# Side-chain substitutions in a minibinder against a Micromonosporaceae kinase

A phenylalanine on a helix near the C-terminus marks the site studied here, among other aromatic and charged residues. The target is a kinase from Micromonosporaceae, possibly just one domain of it, and the binder is a 70-residue miniprotein.

Target sequence: MFLTVGLPCTGKTTAARRIEIEQQALRLTKDEWVKALYGHENPTAAGDVIEGRLIQIGLRALELGNNVVIDYGLWSRDERSALRQAAADRGAAVELRYFELTPAEQRRRLDQRQAEAPHTTWPMSDEELAEWAAFIEIPTQGELDGSEPVDDPPTGFATWDEWRGFRWPPSVS

Starting binder: MSLVEEAKERNIAEIFDIVREHGSPEDVANLAAVLEETGSLNLVKMHAERILERRGDLEGYQAVKAIPHR

All structures and effects of sequence changes are computational predictions, not measurements. Each round modifies the incumbent, the best design so far, and is compared with it. Substitutions always refer to the binder.

## Round 1: position 58

With L to R at position 58, the predicted affinity for the target rises. The starting design has no reliable placement, whereas the new R58, in binder helix 4, rests against target F166. Arginine can lay its flat, charged tip on an aromatic ring, which may help anchor the binder. This variant becomes the incumbent.

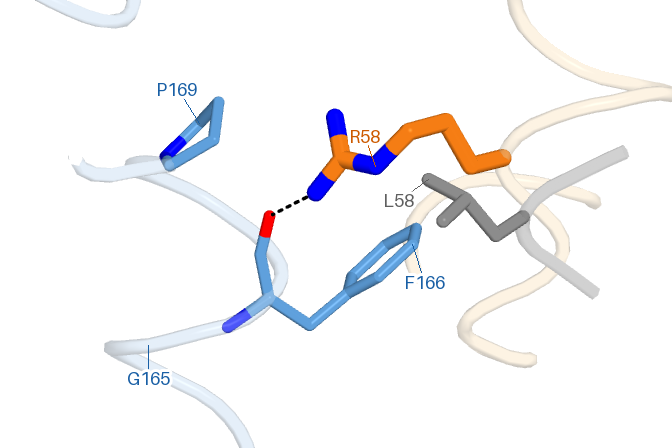
L to R at position 58 near target G165, F166 and P169, with the old side chain gray, the new one orange and target residues blue. Dashes in these pictures mark polar contacts in a single prediction; some don't hold up in repeat predictions, and the text doesn't count them.

## Round 2: positions 52, 53, 56 and 65

Combining L to I at position 52, E to F at 53, G to D at 56 and K to E at 65 greatly weakens predicted binding. In the incumbent, binder L52 and G56 only graze target F166, while binder E53 and K65 form salt bridges with target R167 and D48, respectively. The variant cannot be placed with confidence. Charge reversal opposite D48 is a plausible cause, but it is not isolated.

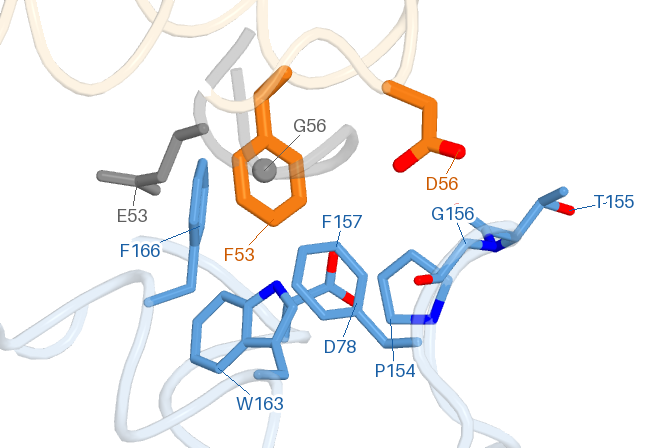
E to F at position 53 and G to D at 56, with target D78, F157, W163 and F166.

## Round 3: positions 43 and 46

Consider L to D at position 43 and M to F at 46. Relative to the incumbent, modelled affinity is sharply lowered. Both original residues, in binder helix 3, lie against target E131 and F135, and M46 also reaches target W132. No dependable pose remains. Aspartate may be repelled by E131, and a rigid ring may fit less well than flexible methionine.

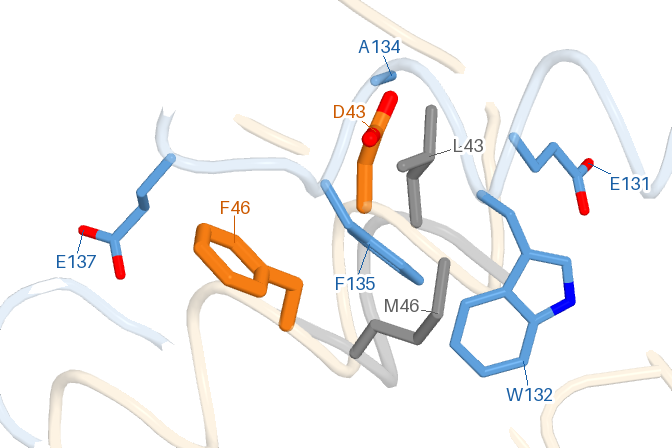
L to D at position 43 and M to F at 46, with target E131, W132 and F135.

## Round 4: position 53

With E to S at position 53, computed affinity rises. The glutamate in helix 3 formed a salt bridge with target R167 but also sat near the like charge of target E79. Binder S53 instead makes a backbone hydrogen bond to target W163. A small, neutral side chain probably relieves repulsion and permits a closer approach, outweighing the lost bridge. The substitution is carried forward.

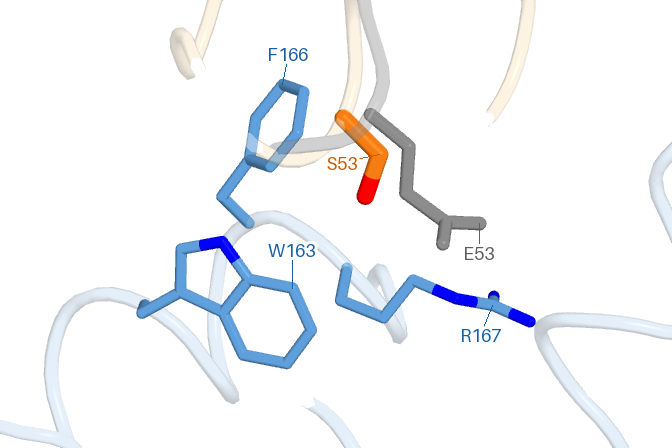
E to S at position 53, with target W163, F166 and R167.

## Round 5: positions 50 and 58

R to Y at position 50, together with R to L at 58, severely weakens predicted binding. Binder R50 lay along target F135 and E137, hydrogen bonding to the backbone of the former and pairing with the charge of the latter. Binder R58 rested on target F166. The pose becomes uncertain, and although the second substitution reverses round 1, either could be responsible.

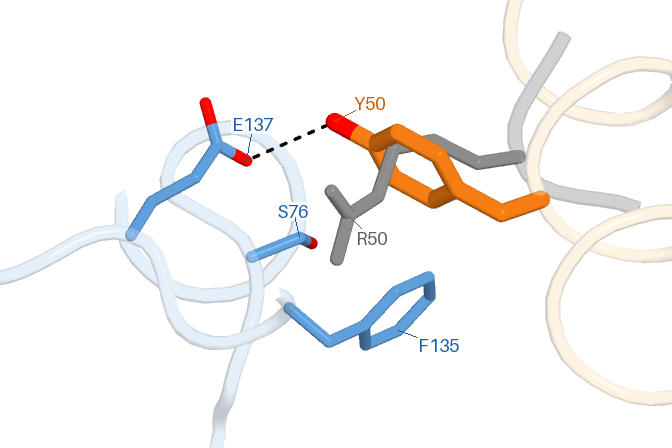
R to Y at position 50, with target S76, F135 and E137.

## Round 6: positions 46 and 57

Consider M to N at position 46 and D to A at 57. Expected affinity falls far below the incumbent's. Binder M46 covered target W132 and F135, while binder D57, in a loop, only brushed target F166. The variant finds no reliable placement. Short, polar asparagine is a poor partner for aromatic rings and is the likelier cause, though it is not tested alone.

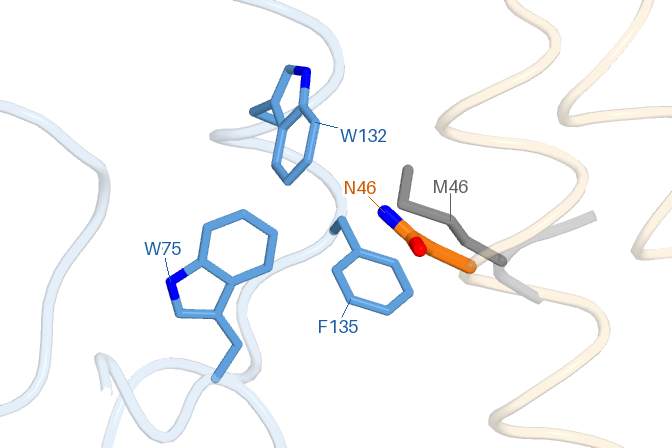
M to N at position 46, with target W75, W132 and F135.

## Round 7: positions 50 and 61

With R to L at position 50 and Y to F at 61, predicted affinity falls. Leucine loses the arginine's salt bridge to target E137 and its hydrogen bond to the target F135 backbone, leaving only glancing contact. Binder F61 still meets target F166 and adds R167, but lacks the hydroxyl that bonded to target D48. Binder K65 also moves near the like charge of target R167. Both substitutions remove polar interactions, so both may contribute.

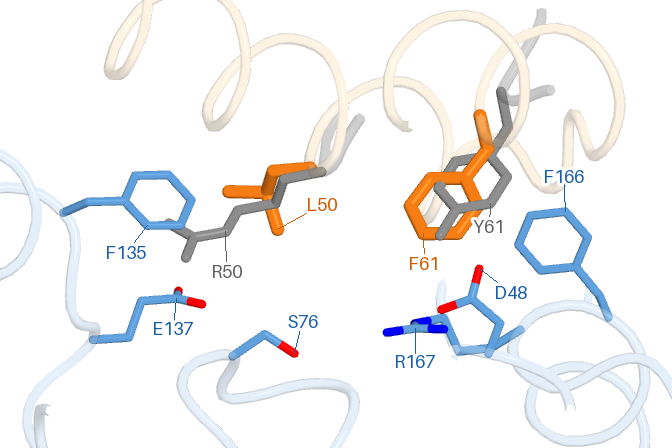
R to L at position 50 and Y to F at 61, with target D48, F135, E137 and F166.

## Round 8: position 54

R to F at position 54 greatly weakens modelled binding. Binder R54, in helix 3, formed a salt bridge with target D78 and lay against target P154. This substitution alone leaves the binder without a credible pose, suggesting that an aromatic ring cannot replace a positive charge beside the aspartate.

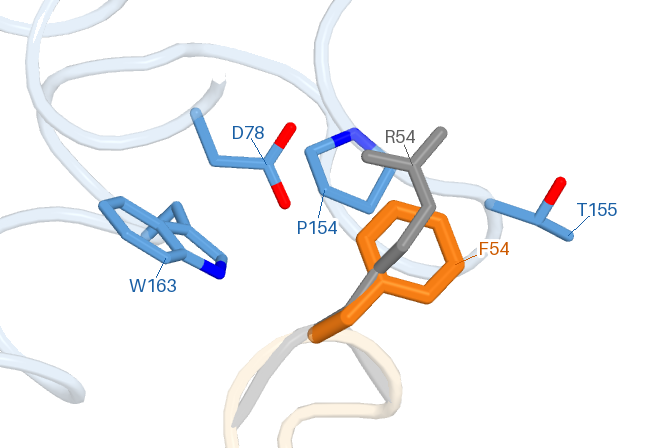
R to F at position 54, with the variant laid onto the earlier design's pose near target D78, P154 and W163.

## Round 9: positions 54 and 61

Consider R to Y at position 54 and Y to R at 61. Computed affinity is steeply lowered, and the placement is again uncertain. Tyrosine cannot reproduce the salt bridge from binder R54 to target D78. Binder Y61, which touched target F166 and hydrogen bonded to D48, is also gone. Given round 8, the change at 54 could suffice to explain the loss.

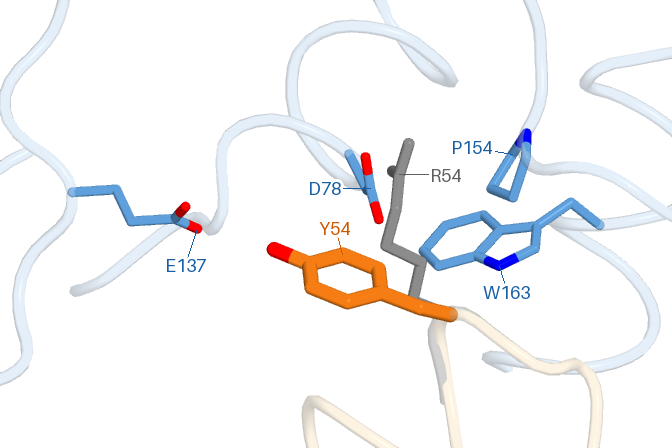
R to Y at position 54, with the variant laid onto the earlier design's pose near target D78, E137 and P154.

## Round 10: positions 19, 37, 42 and 62

With V to L at position 19, E to R at 37, N to E at 42 and Q to R at 62, predicted affinity rises. Positions 19, 37 and 62 had no consistent target contact, and 19 still has none. Binder R37, in helix 2, now forms a salt bridge with target E131. Binder R62, in helix 4, lies on target F166 and hydrogen bonds to its backbone. Position 42 trades a light touch on target E131 for packing against target W132.

The pose shifts, bringing binder T38, L43 and M46 against target E131, W132 and W75, respectively. Binder S40 and S53 lose their earlier hydrogen bonds, and binder R54 leaves target P154. Better charge matching and wider aromatic coverage may explain the gain, but no single substitution can be credited. All four are kept.

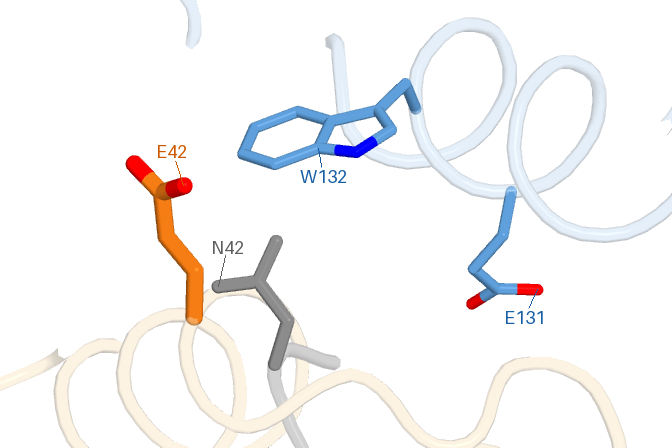
N to E at position 42, with target E131 and W132.

## Round 11: positions 52 and 69

L to F at position 52, together with H to S at 69, improves predicted binding. Neither residue at 52 holds a steady contact in this pose. In the binder's tail, a hydrogen bond from H69 to target N42 gives way to faint contact, and binder H47 loses its hydrogen bond to target E131. These contacts do not explain the improvement. Both substitutions enter the incumbent.

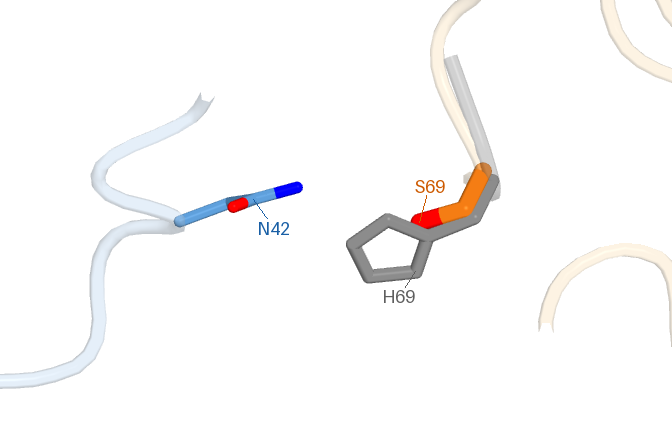
H to S at position 69, with target N42.

## Round 12: positions 54 and 58

Consider R to E at position 54 and R to L at 58. Modelled affinity drops far below the incumbent's. Binder R54 paired with target D78 and E137, whereas glutamate puts a like charge near E137. Binder L58 still packs against target F157 and F166, but loses the salt bridge to target E162 and the hydrogen bond to the target G156 backbone. Although contacts form and break elsewhere, the result suggests that packing cannot replace charge pairing here.

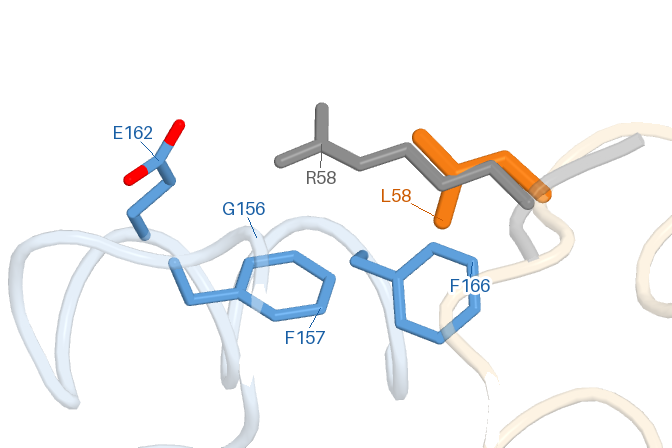
R to L at position 58, with target G156, F157, E162 and F166.

## Round 13: position 50

With R to L at position 50 alone, expected affinity falls sharply. The arginine spanned target S76, F135 and E137 and hydrogen bonded to the F135 backbone; leucine only packs against F135. Despite some new contacts elsewhere, binder S53, R54 and R62 lose interactions with target W163, D78 and F166, respectively. The arginine's reach and hydrogen bonding appear to hold the wider interface in register.

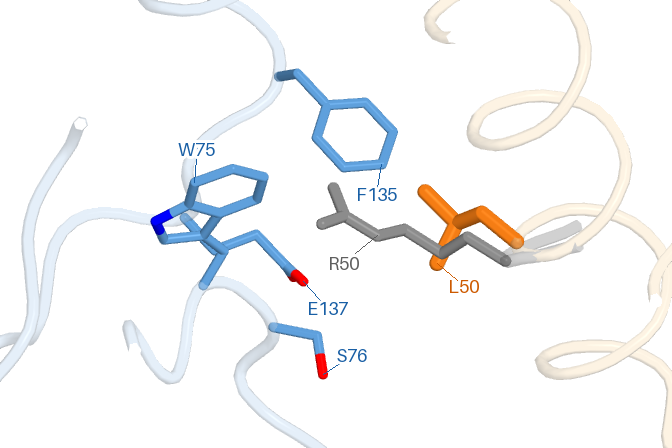
R to L at position 50, with target W75, S76, F135 and E137.

## Round 14: positions 12, 46, 61 and 65

Combining I to F at position 12, M to F at 46, Y to V at 61 and K to Y at 65 greatly weakens computed binding. Binder I12 had no regular target contact. Binder M46 sat against target W75, W132 and F135, binder Y61 met target F166, and binder K65 paired with target D48. No trustworthy pose survives, and the loss cannot be assigned to one position.

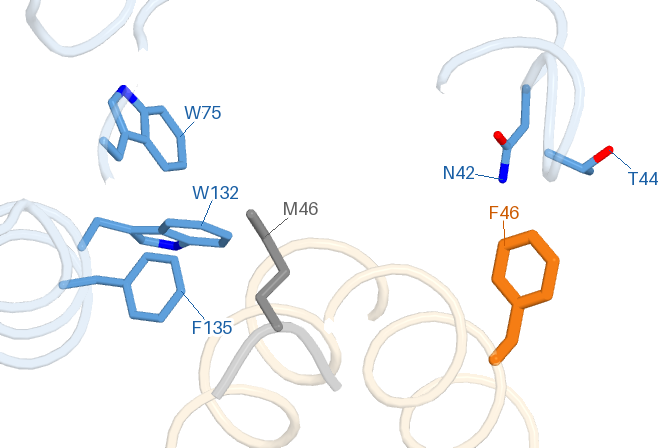
M to F at position 46, with the variant laid onto the earlier design's pose near target W75, W132 and F135.

## Round 15: position 25

Consider P to A at position 25. Predicted affinity is about the same as the incumbent's. This position in helix 2 makes no lasting target contact with either side chain, which is consistent with the neutral result. The incumbent keeps its proline.

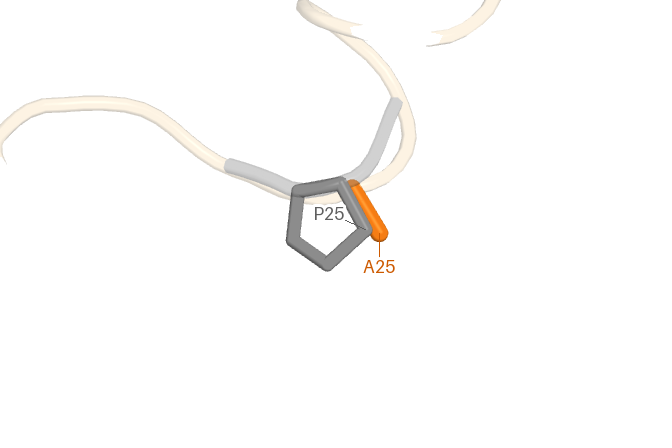
P to A at position 25, with no target residue close enough to draw.

## Round 16: position 6

With E to A at position 6, modelled affinity falls. This helix 1 position has no stable target contact before or after, so any effect is presumably indirect. Binder R10 and I12 move onto target E131, while binder R37 loses its salt bridge there and binder T38 leaves target E128 and E131. Why that exchange is unfavorable is unclear.

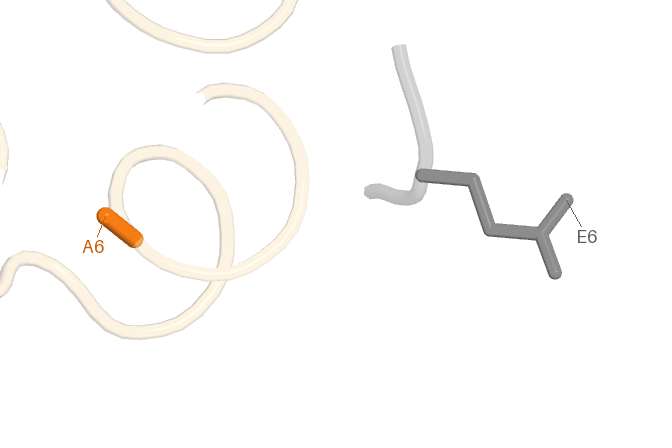
E to A at position 6, with the old binder laid onto the new pose and no target residue close enough to draw.

## Round 17: positions 54 and 55

R to P at position 54, together with R to Q at 55, severely weakens predicted binding. The pose shifts, and proline exchanges salt bridges with target D78 and E137 for packing against target F157, W163 and F166. Position 55, which only skimmed target T155, now hydrogen bonds to target D78 and W163. Binder M46 leaves target W75, and binder R50 leaves target S76. The new contacts apparently do not compensate, and proline may also distort helix 3.

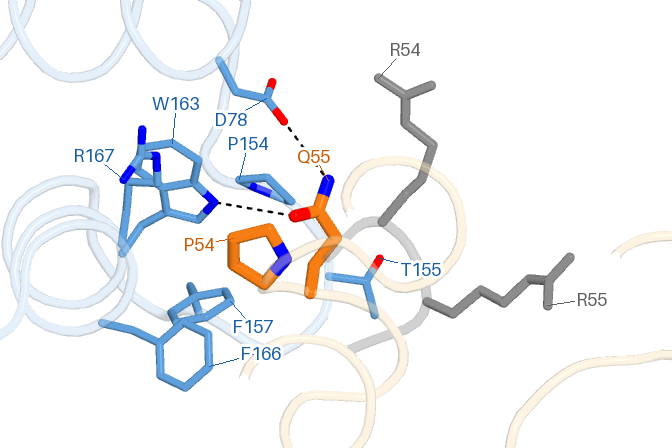
R to P at position 54 and R to Q at 55, with the old binder laid onto the new pose near target D78, F157, W163 and F166.

## The final design and what the target favors

The best design is the round 11 variant, which carries the substitutions from rounds 1, 4, 10 and 11. It has a confidently modelled interface and is predicted to bind far better than the start.

Final binder: MSLVEEAKERNIAEIFDILREHGSPEDVANLAAVLERTGSLELVKMHAERIFSRRGDREGYRAVKAIPSR

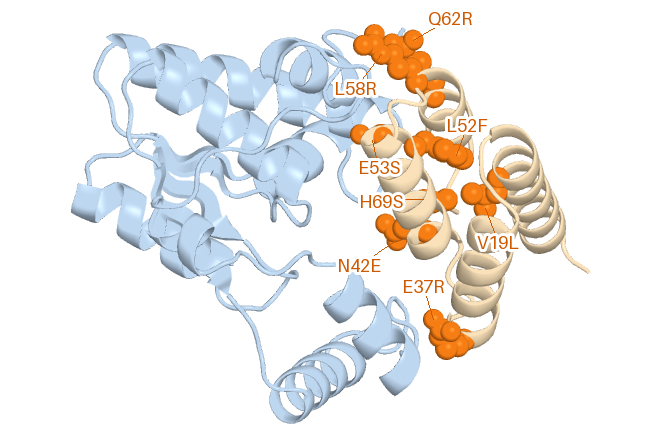
The final complex, with the target pale blue, the binder pale orange and side chains that differ from the start as orange spheres.

The predictions favor arginine at binder positions 50, 54 and 58, each supported by a single substitution. R50 reaches the target F135 backbone, R54 pairs with target D78 and E137, and R58 combines packing on target F157 and F166 with a salt bridge to E162. Position 53 does better with small, neutral serine beside target W163 than with glutamate.

Other preferences rest on grouped substitutions and are less certain. Flexible or aliphatic side chains, binder M46 and L43, suit the patch around target W132 and F135. Binder Y61 and R62 cover target F166, while binder R37 and K65 complement target E131 and D48.

The predictions disfavor replacing the central arginines with hydrophobic or aromatic residues, and suggest avoiding acidic residues opposite the target's carboxylates and phenylalanine or asparagine at 46. Positions outside the interface also warrant care, as the result at position 6 shows.